# Substitutions in a minibinder against an Acetobacteraceae phage protein

The starting design was a 68-residue helical minibinder with no dependable docking position on its target, a phage protein from Acetobacteraceae. All structures and binding outcomes here were computed, not measured.

Target sequence: MSNIPDSITLDDGRKLTLRELDPGDQLDLIEAAGSAMNSEAAGAWMGYAQMIASVTAIDDVPEQMPITKEEIKKLARKLGNAGVLAVQRTLYPEKQKEPGVADGSLSEEAATAKN

Starting binder: SSLSPAFMRRVPMYFFYFAQGKLSREDVEELERELEEEEPENEFEEEYLRHMKKFAKEMKKELEKQEQ

This is the structural model for those sequences.
Amino acid sequence: MSNIPDSITLDDGRKLTLRELDPGDQLDLIEAAGSAMNSEAAGAWMGYAQMIASVTAIDDVPEQMPITKEEIKKLARKLGNAGVLAVQRTLYPEKQKEPGVADGSLSEEAATAKN
Amino acid sequence: SSLSPAFMRRVPMYFFYFAQGKLSREDVEELERELEEEEPENEFEEEYLRHMKKFAKEMKKELEKQEQ
């Protein structure tokens, strides 16, 4: 759980190269949010920005670290829904409860199989 | 000790799932404990933790309101 893959390949054939963000990167994202950090949307923004800013290349074409709200939105539009969802699944595996649900398999029983 | 990459991803993940209504009060309390256990090694980590603690507190307040 500690490492993410260096890249992922989307169902549409695109390859996304990923990176780990350090505290300085995270502070840049907080600064990009500006006044949004003083609102109920702050948490959603941080989770979203983390996903987007983790992409460093699309099909080996580098993407600069987005440090403004508009840069984050632009990269998000370039990734599209498919790209963002793929990054989400890679970075944010389904949350599992601590001891009571950690039965050695990632949310298999609590999985959506019962939807 | 310094904040690990996995920890750095875990906190935004909690925020993301909170916005979707997928976090319980117990989840946020766990996050608060994890944040309090970290010792920052530089000014960037210190500032980051300060922001995260603030947001965890806000999430907890919101969840407590929903339980009432």

Step 1. F44D + F55Y changed two phenylalanines in the binder's third helix, neither with assignable contacts. The variant was predicted to gain affinity and became the running best. It now settled on the target, with D44 against target L27 and Y55 against target M37. More polar side chains may have favored one orientation, although their separate contributions were unresolved.

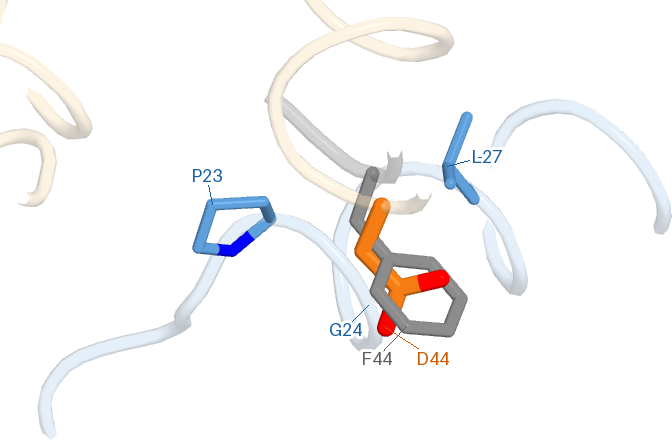
F44D near target P23, G24 and L27, with the old side chain gray, the new one orange and target residues blue. In every panel, a dashed line is a polar contact in that particular model; some don't hold up in repeat predictions, and the text doesn't count them.

Step 2. F15Y + E45R altered a first-helix ring resting on target G43 and M46, and a third-helix glutamate touching target P23. Following these substitutions, the binder was expected to bind far less tightly. No reliable placement remained. The added hydroxyl may have crowded the target helix, or the charge reversal may have been responsible.

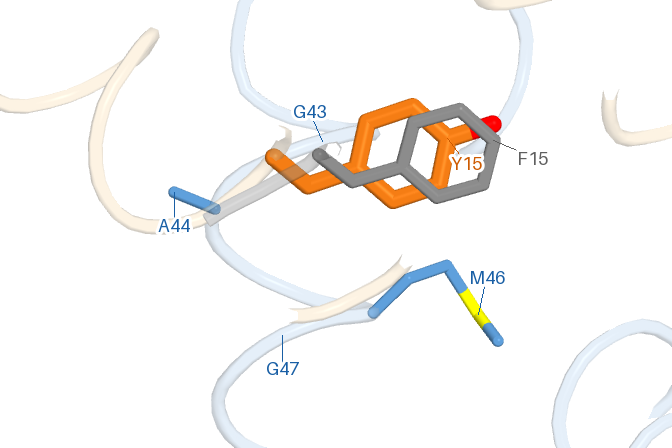
F15Y beside target G43, A44, M46 and G47.

Step 3. M8I + F18W changed the first helix, where M8 touched target P23 and Q26 and F18 had no lasting partner. The mutant was predicted to bind more avidly than the running best, and replaced it. I8 kept the same neighbors and W18 found none, while the backbone of binder R9 gained a hydrogen bond to target Q50. The contacts at the substituted positions did not explain the gain.

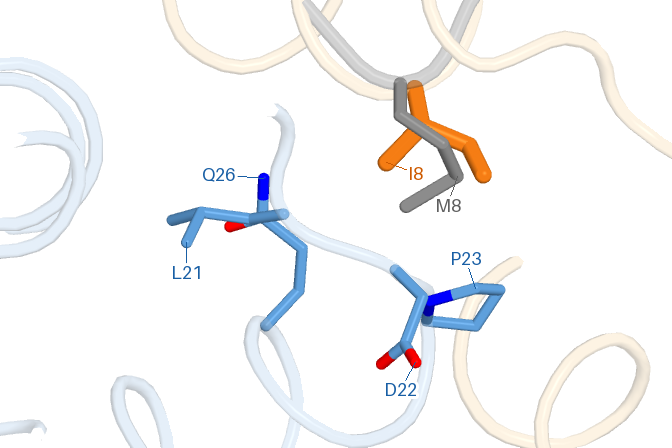
M8I beside target L21, D22, P23 and Q26.

Step 4. P5A + Y17D replaced a first-helix proline touching target E20 and a tyrosine hydrogen-bonded to the backbone of target Y92 and P93. Predicted affinity decreased. A5 still touched E20, while D17 formed a salt bridge with target K95. That charge pair may have been a poor exchange for the tyrosine's long reach to the backbone.

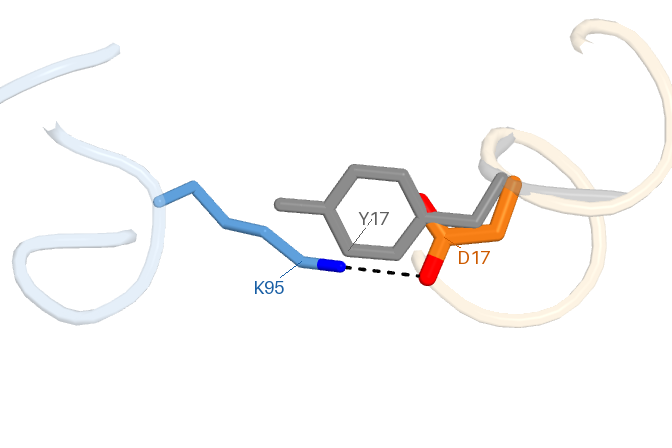
Y17D near target K95, with the earlier binder overlaid on the new pose.

Step 5. H51F replaced a third-helix histidine lying against target I30. The variant gained affinity in the model and was carried forward. F51 reached both I30 and M37 of the target, while binder Y55 left M37 for target A42 and the G43 backbone. A nonpolar ring probably suited these hydrophobic neighbors better than a polar imidazole.

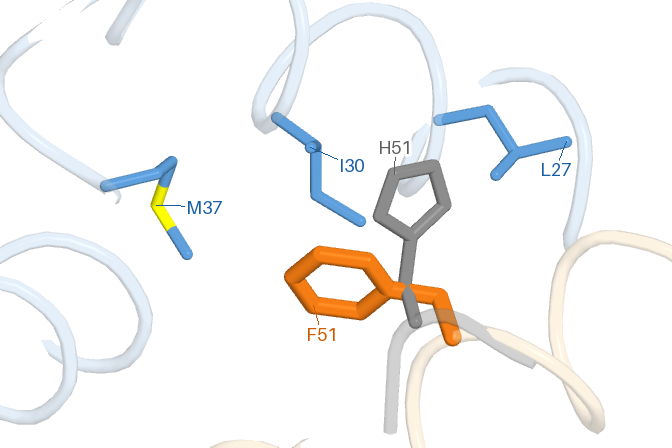
H51F among target L27, I30 and M37.

Step 6. P12G + E38Q changed a first-helix proline touching target Q50 and a loop glutamate without a steady partner. The binder was predicted to bind more tightly and became the running best. G12 only grazed target G47, Q50 and Y92, and Q38 stayed unengaged, but binder F51, M52 and Y55 gained contacts with target L27, I30 and S39, respectively. Removing the proline may have let the helices seat differently, though neither substitution was tested alone.

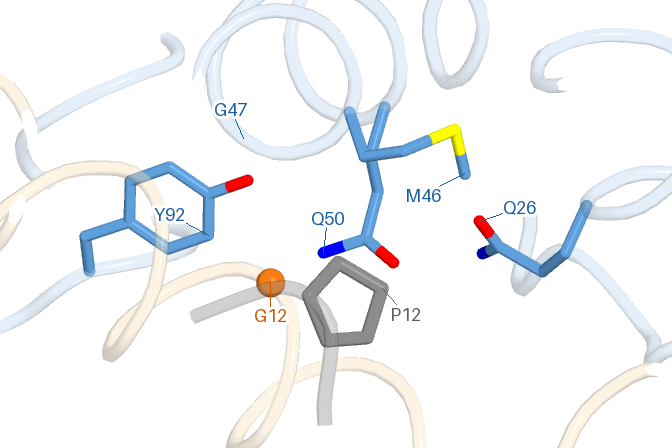
P12G near target G47, Q50 and Y92.

Step 7. M52K + E58Q altered third-helix residues touching target I30 and S39, respectively. The mutant was expected to bind far less avidly than the running best. K52 merely brushed target Q26 and M46, Q58 hardly reached target E40, and binder Y55 lost target S39 and G43. The third helix appeared to have loosened.

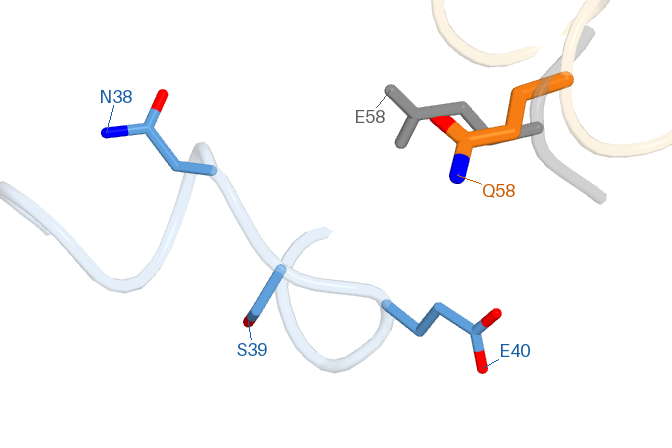
E58Q near target N38, S39 and E40.

Step 8. M52K alone replaced the methionine resting on target I30. Computed affinity decreased sharply, so this substitution sufficed for a loss like that in step 7. K52 again gave up I30, and binder F51 lost target L27. Lysine resembles methionine in length, but its charged tip was probably unwelcome in this hydrophobic patch.

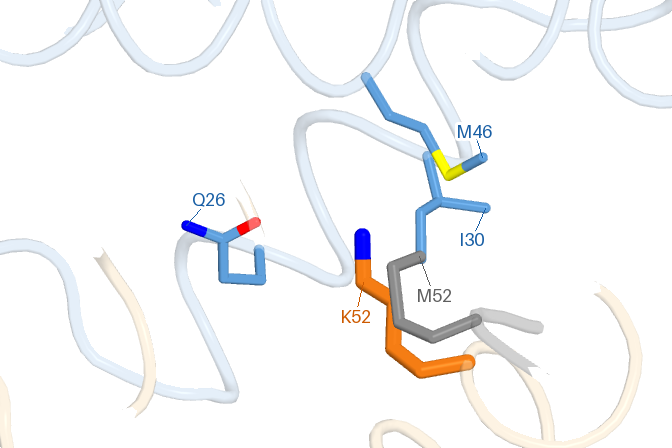
M52K near target Q26, I30 and M46.

Step 9. Y48R + E58R replaced a third-helix tyrosine lying on target P23 and Q26 and the glutamate beside target S39. The variant was predicted to lose much affinity. It had no trustworthy docking position. Loss of the flat ring against proline was a plausible cause, as was the added positive charge.

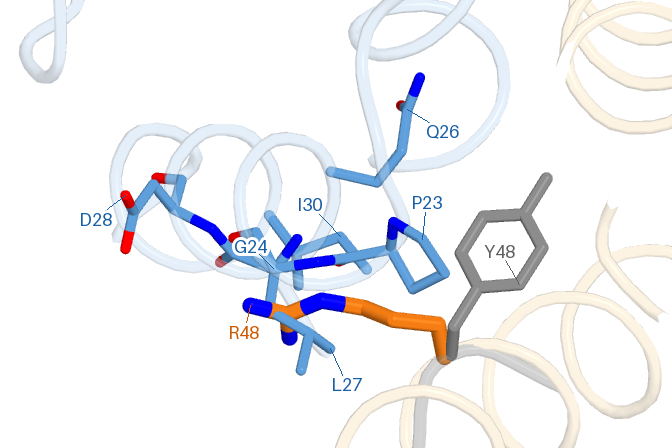
Y48R overlaid on the earlier design's pose, near target P23, Q26, L27 and I30.

Step 10. R9E + F15H changed the first helix. R9 formed a salt bridge with target E20, touched target I4 and hydrogen-bonded to target S2 and Q50, while F15 rested on target G43. Following these substitutions, the binder was expected to bind less tightly. E9 retained S2 and I4 but lost E20 and Q50, and H15 stayed on G43. Replacing a positive charge with a negative one near E20 probably contributed.

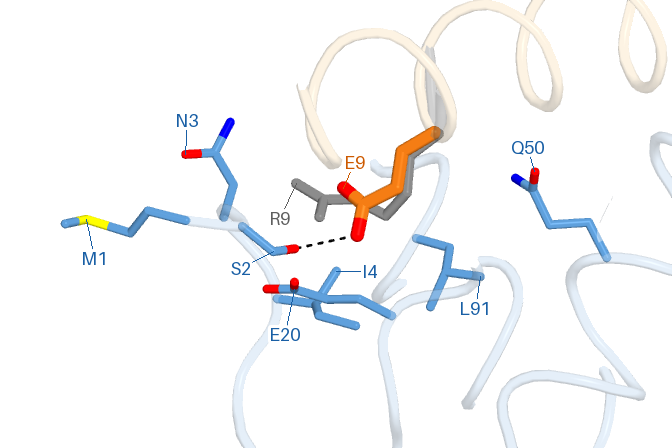
R9E near target S2, I4, E20 and Q50.

Step 11. P5E + F15V replaced the binder's contacts with target E20 and G43. The mutant was predicted to bind far less avidly than the running best. No credible pose emerged. E5 may have repelled E20, and valine may have covered the target helix poorly.

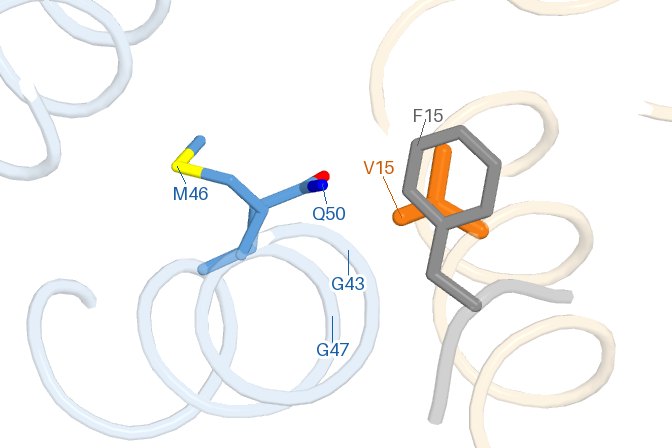
F15V near target G43, M46, G47 and Q50.

Step 12. G12F + Y55F changed the glycine skimming target G47, Q50 and Y92 and the tyrosine covering target S39, A42 and G43. Predicted affinity fell steeply. The binder's placement became uncertain. A ring at position 12 probably lacked room, although removing the hydroxyl introduced in step 1 could also have mattered.

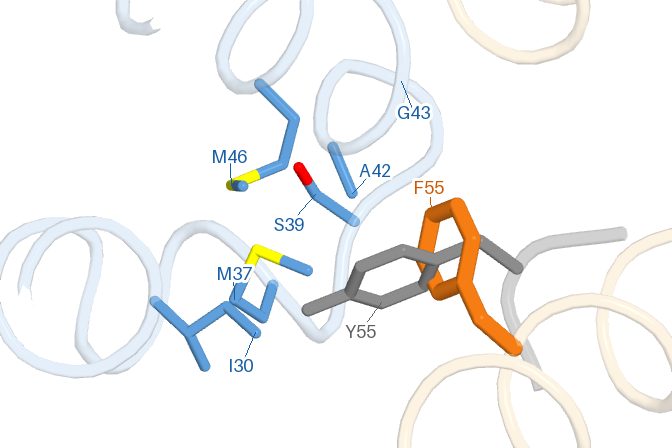
Y55F near target M37, S39, A42 and G43.

Step 13. Y48P + E62K replaced the tyrosine on target P23 and Q26 and a third-helix glutamate close to the like-charged target E40. The variant lost considerable affinity in the model. K62 formed a salt bridge with E40, but the binder shifted: P48 met target Q26, L27 and I30, while binder F51 lost the latter two. Proline, which lacks a backbone amide hydrogen, may have distorted the helix and outweighed the new charge pair.

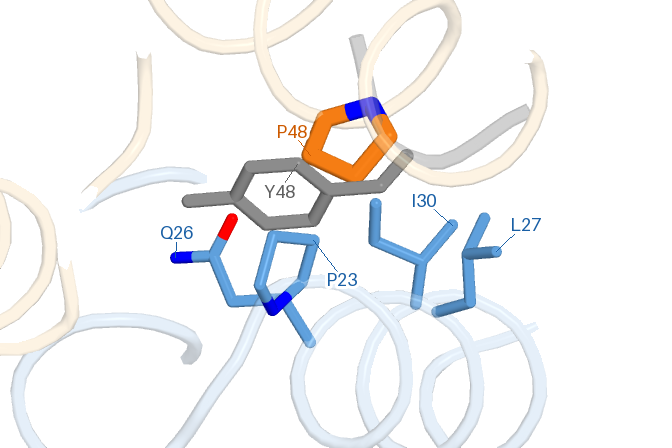
Y48P beside target P23, Q26, L27 and I30.

Step 14. R9G + D27E changed the arginine engaging target S2, I4, E20 and Q50 and a second-helix aspartate paired with target K95. The binder was predicted to bind far less tightly. E27 preserved its salt bridge, whereas G9 kept only the backbone hydrogen bond to Q50. As in step 10, losing the arginine's contacts was the likely cost.

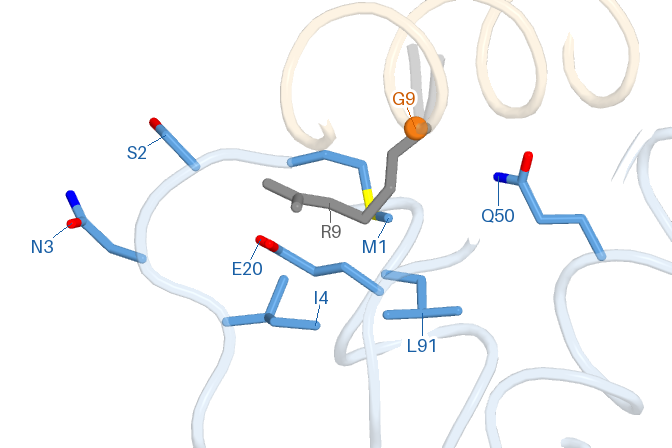
R9G near target S2, I4, E20 and Q50.

Step 15. F15I alone replaced the ring over target G43. The mutant was expected to bind much less avidly than the running best. I15 still touched G43, but binder F51, M52 and Y55 lost target L27, I30 and A42, respectively. Glycine leaves a flat patch on a helix, and a phenyl ring there may have positioned the whole binder in a way that a branched side chain could not.

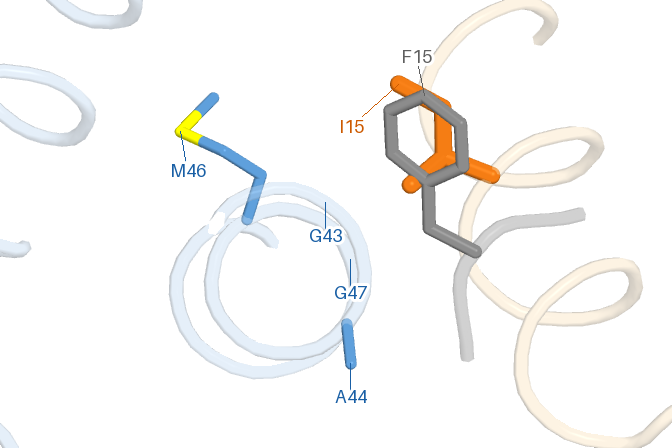
F15I beside target G43, A44, M46 and G47.

Step 16. D27L + E58D changed the aspartate paired with target K95 and the glutamate touching target S39. Modelled affinity decreased. Neither new residue held a target contact. Leucine could not form the salt bridge, and aspartate was probably too short to reach S39.

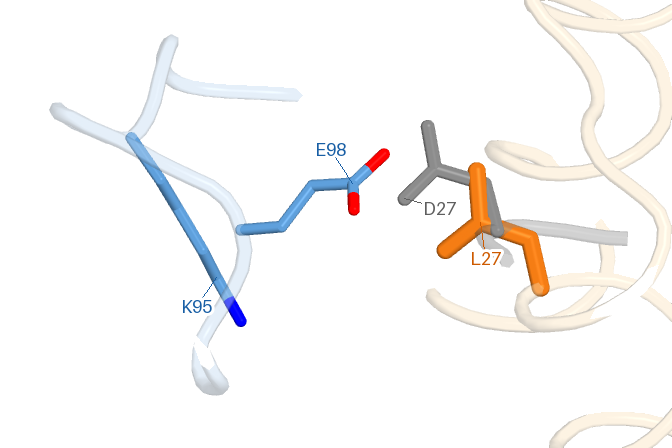
D27L near target K95 and E98.

Step 17. K22E reversed the charge of a binder loop residue with no persistent target contact. The variant was predicted to keep roughly the same affinity and was not adopted. E22 gained a salt bridge with target K97 and a backbone hydrogen bond to target K95. Such peripheral bonds probably added little because water competes for them.

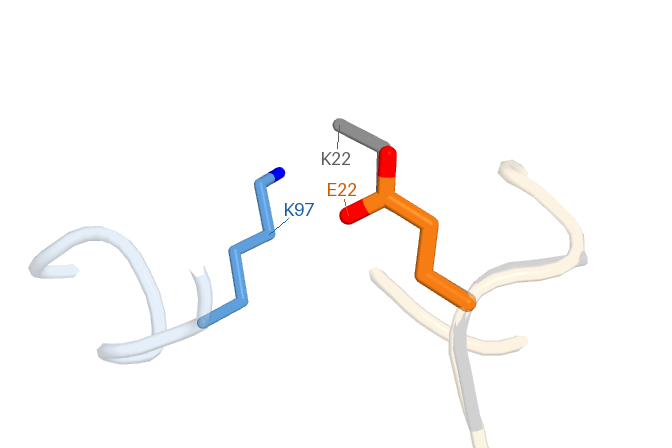
K22E near target K97.

Step 18. F15I + E47R replaced the ring on target G43 and a third-helix glutamate touching target L27. The binder was expected to bind far less tightly. Both new residues kept those neighbors, but binder M52 and Y55 lost contacts, much as in step 15. E47R thus failed to rescue F15I.

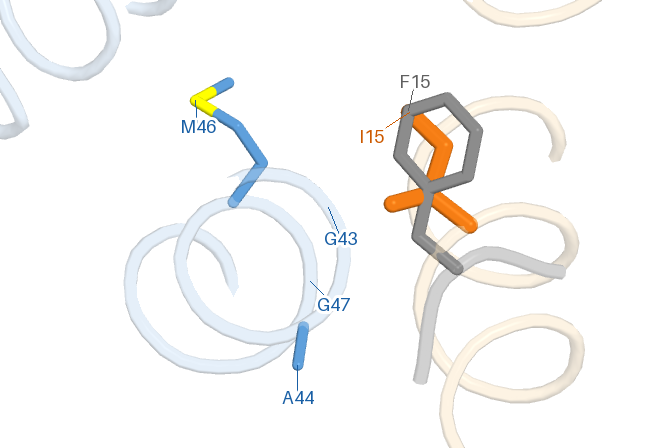
F15I, in the variant with E47R, beside target G43, A44, M46 and G47.

The best design came from step 6 and carried M8I + P12G + F18W + E38Q + F44D + H51F + Y55F's reverse, F55Y. It had a confidently modelled interface and was predicted to bind far better than the start.

Final binder: SSLSPAFIRRVGMYFFYWAQGKLSREDVEELERELEEQEPENEDEEEYLRFMKKYAKEMKKELEKQEQ

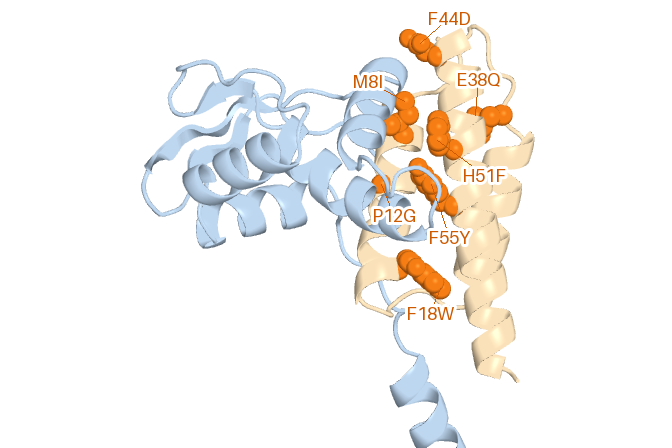
The final complex, with the target pale blue, the binder pale orange and side chains differing from the start as orange spheres.

The predictions favored an interface built on the binder's first and third helices. Single substitutions gave the clearest evidence: phenylalanine at 15 over target G43, and nonpolar F51 and M52 against the target's L27 and I30 patch. Paired substitutions suggested keeping arginine at 9 for target E20, a minimal side chain at 12, and tyrosines at 17, 48 and 55 for the target's Y92 backbone, P23 and Q26, and S39 to G43, respectively. They also supported an acid at 27 for target K95. Binder I8 and F16 added nonpolar contacts, although F16 was never varied. The predictions argued against replacing F15, placing a charge at 52, putting proline within the third helix, or trading established contacts for peripheral salt bridges.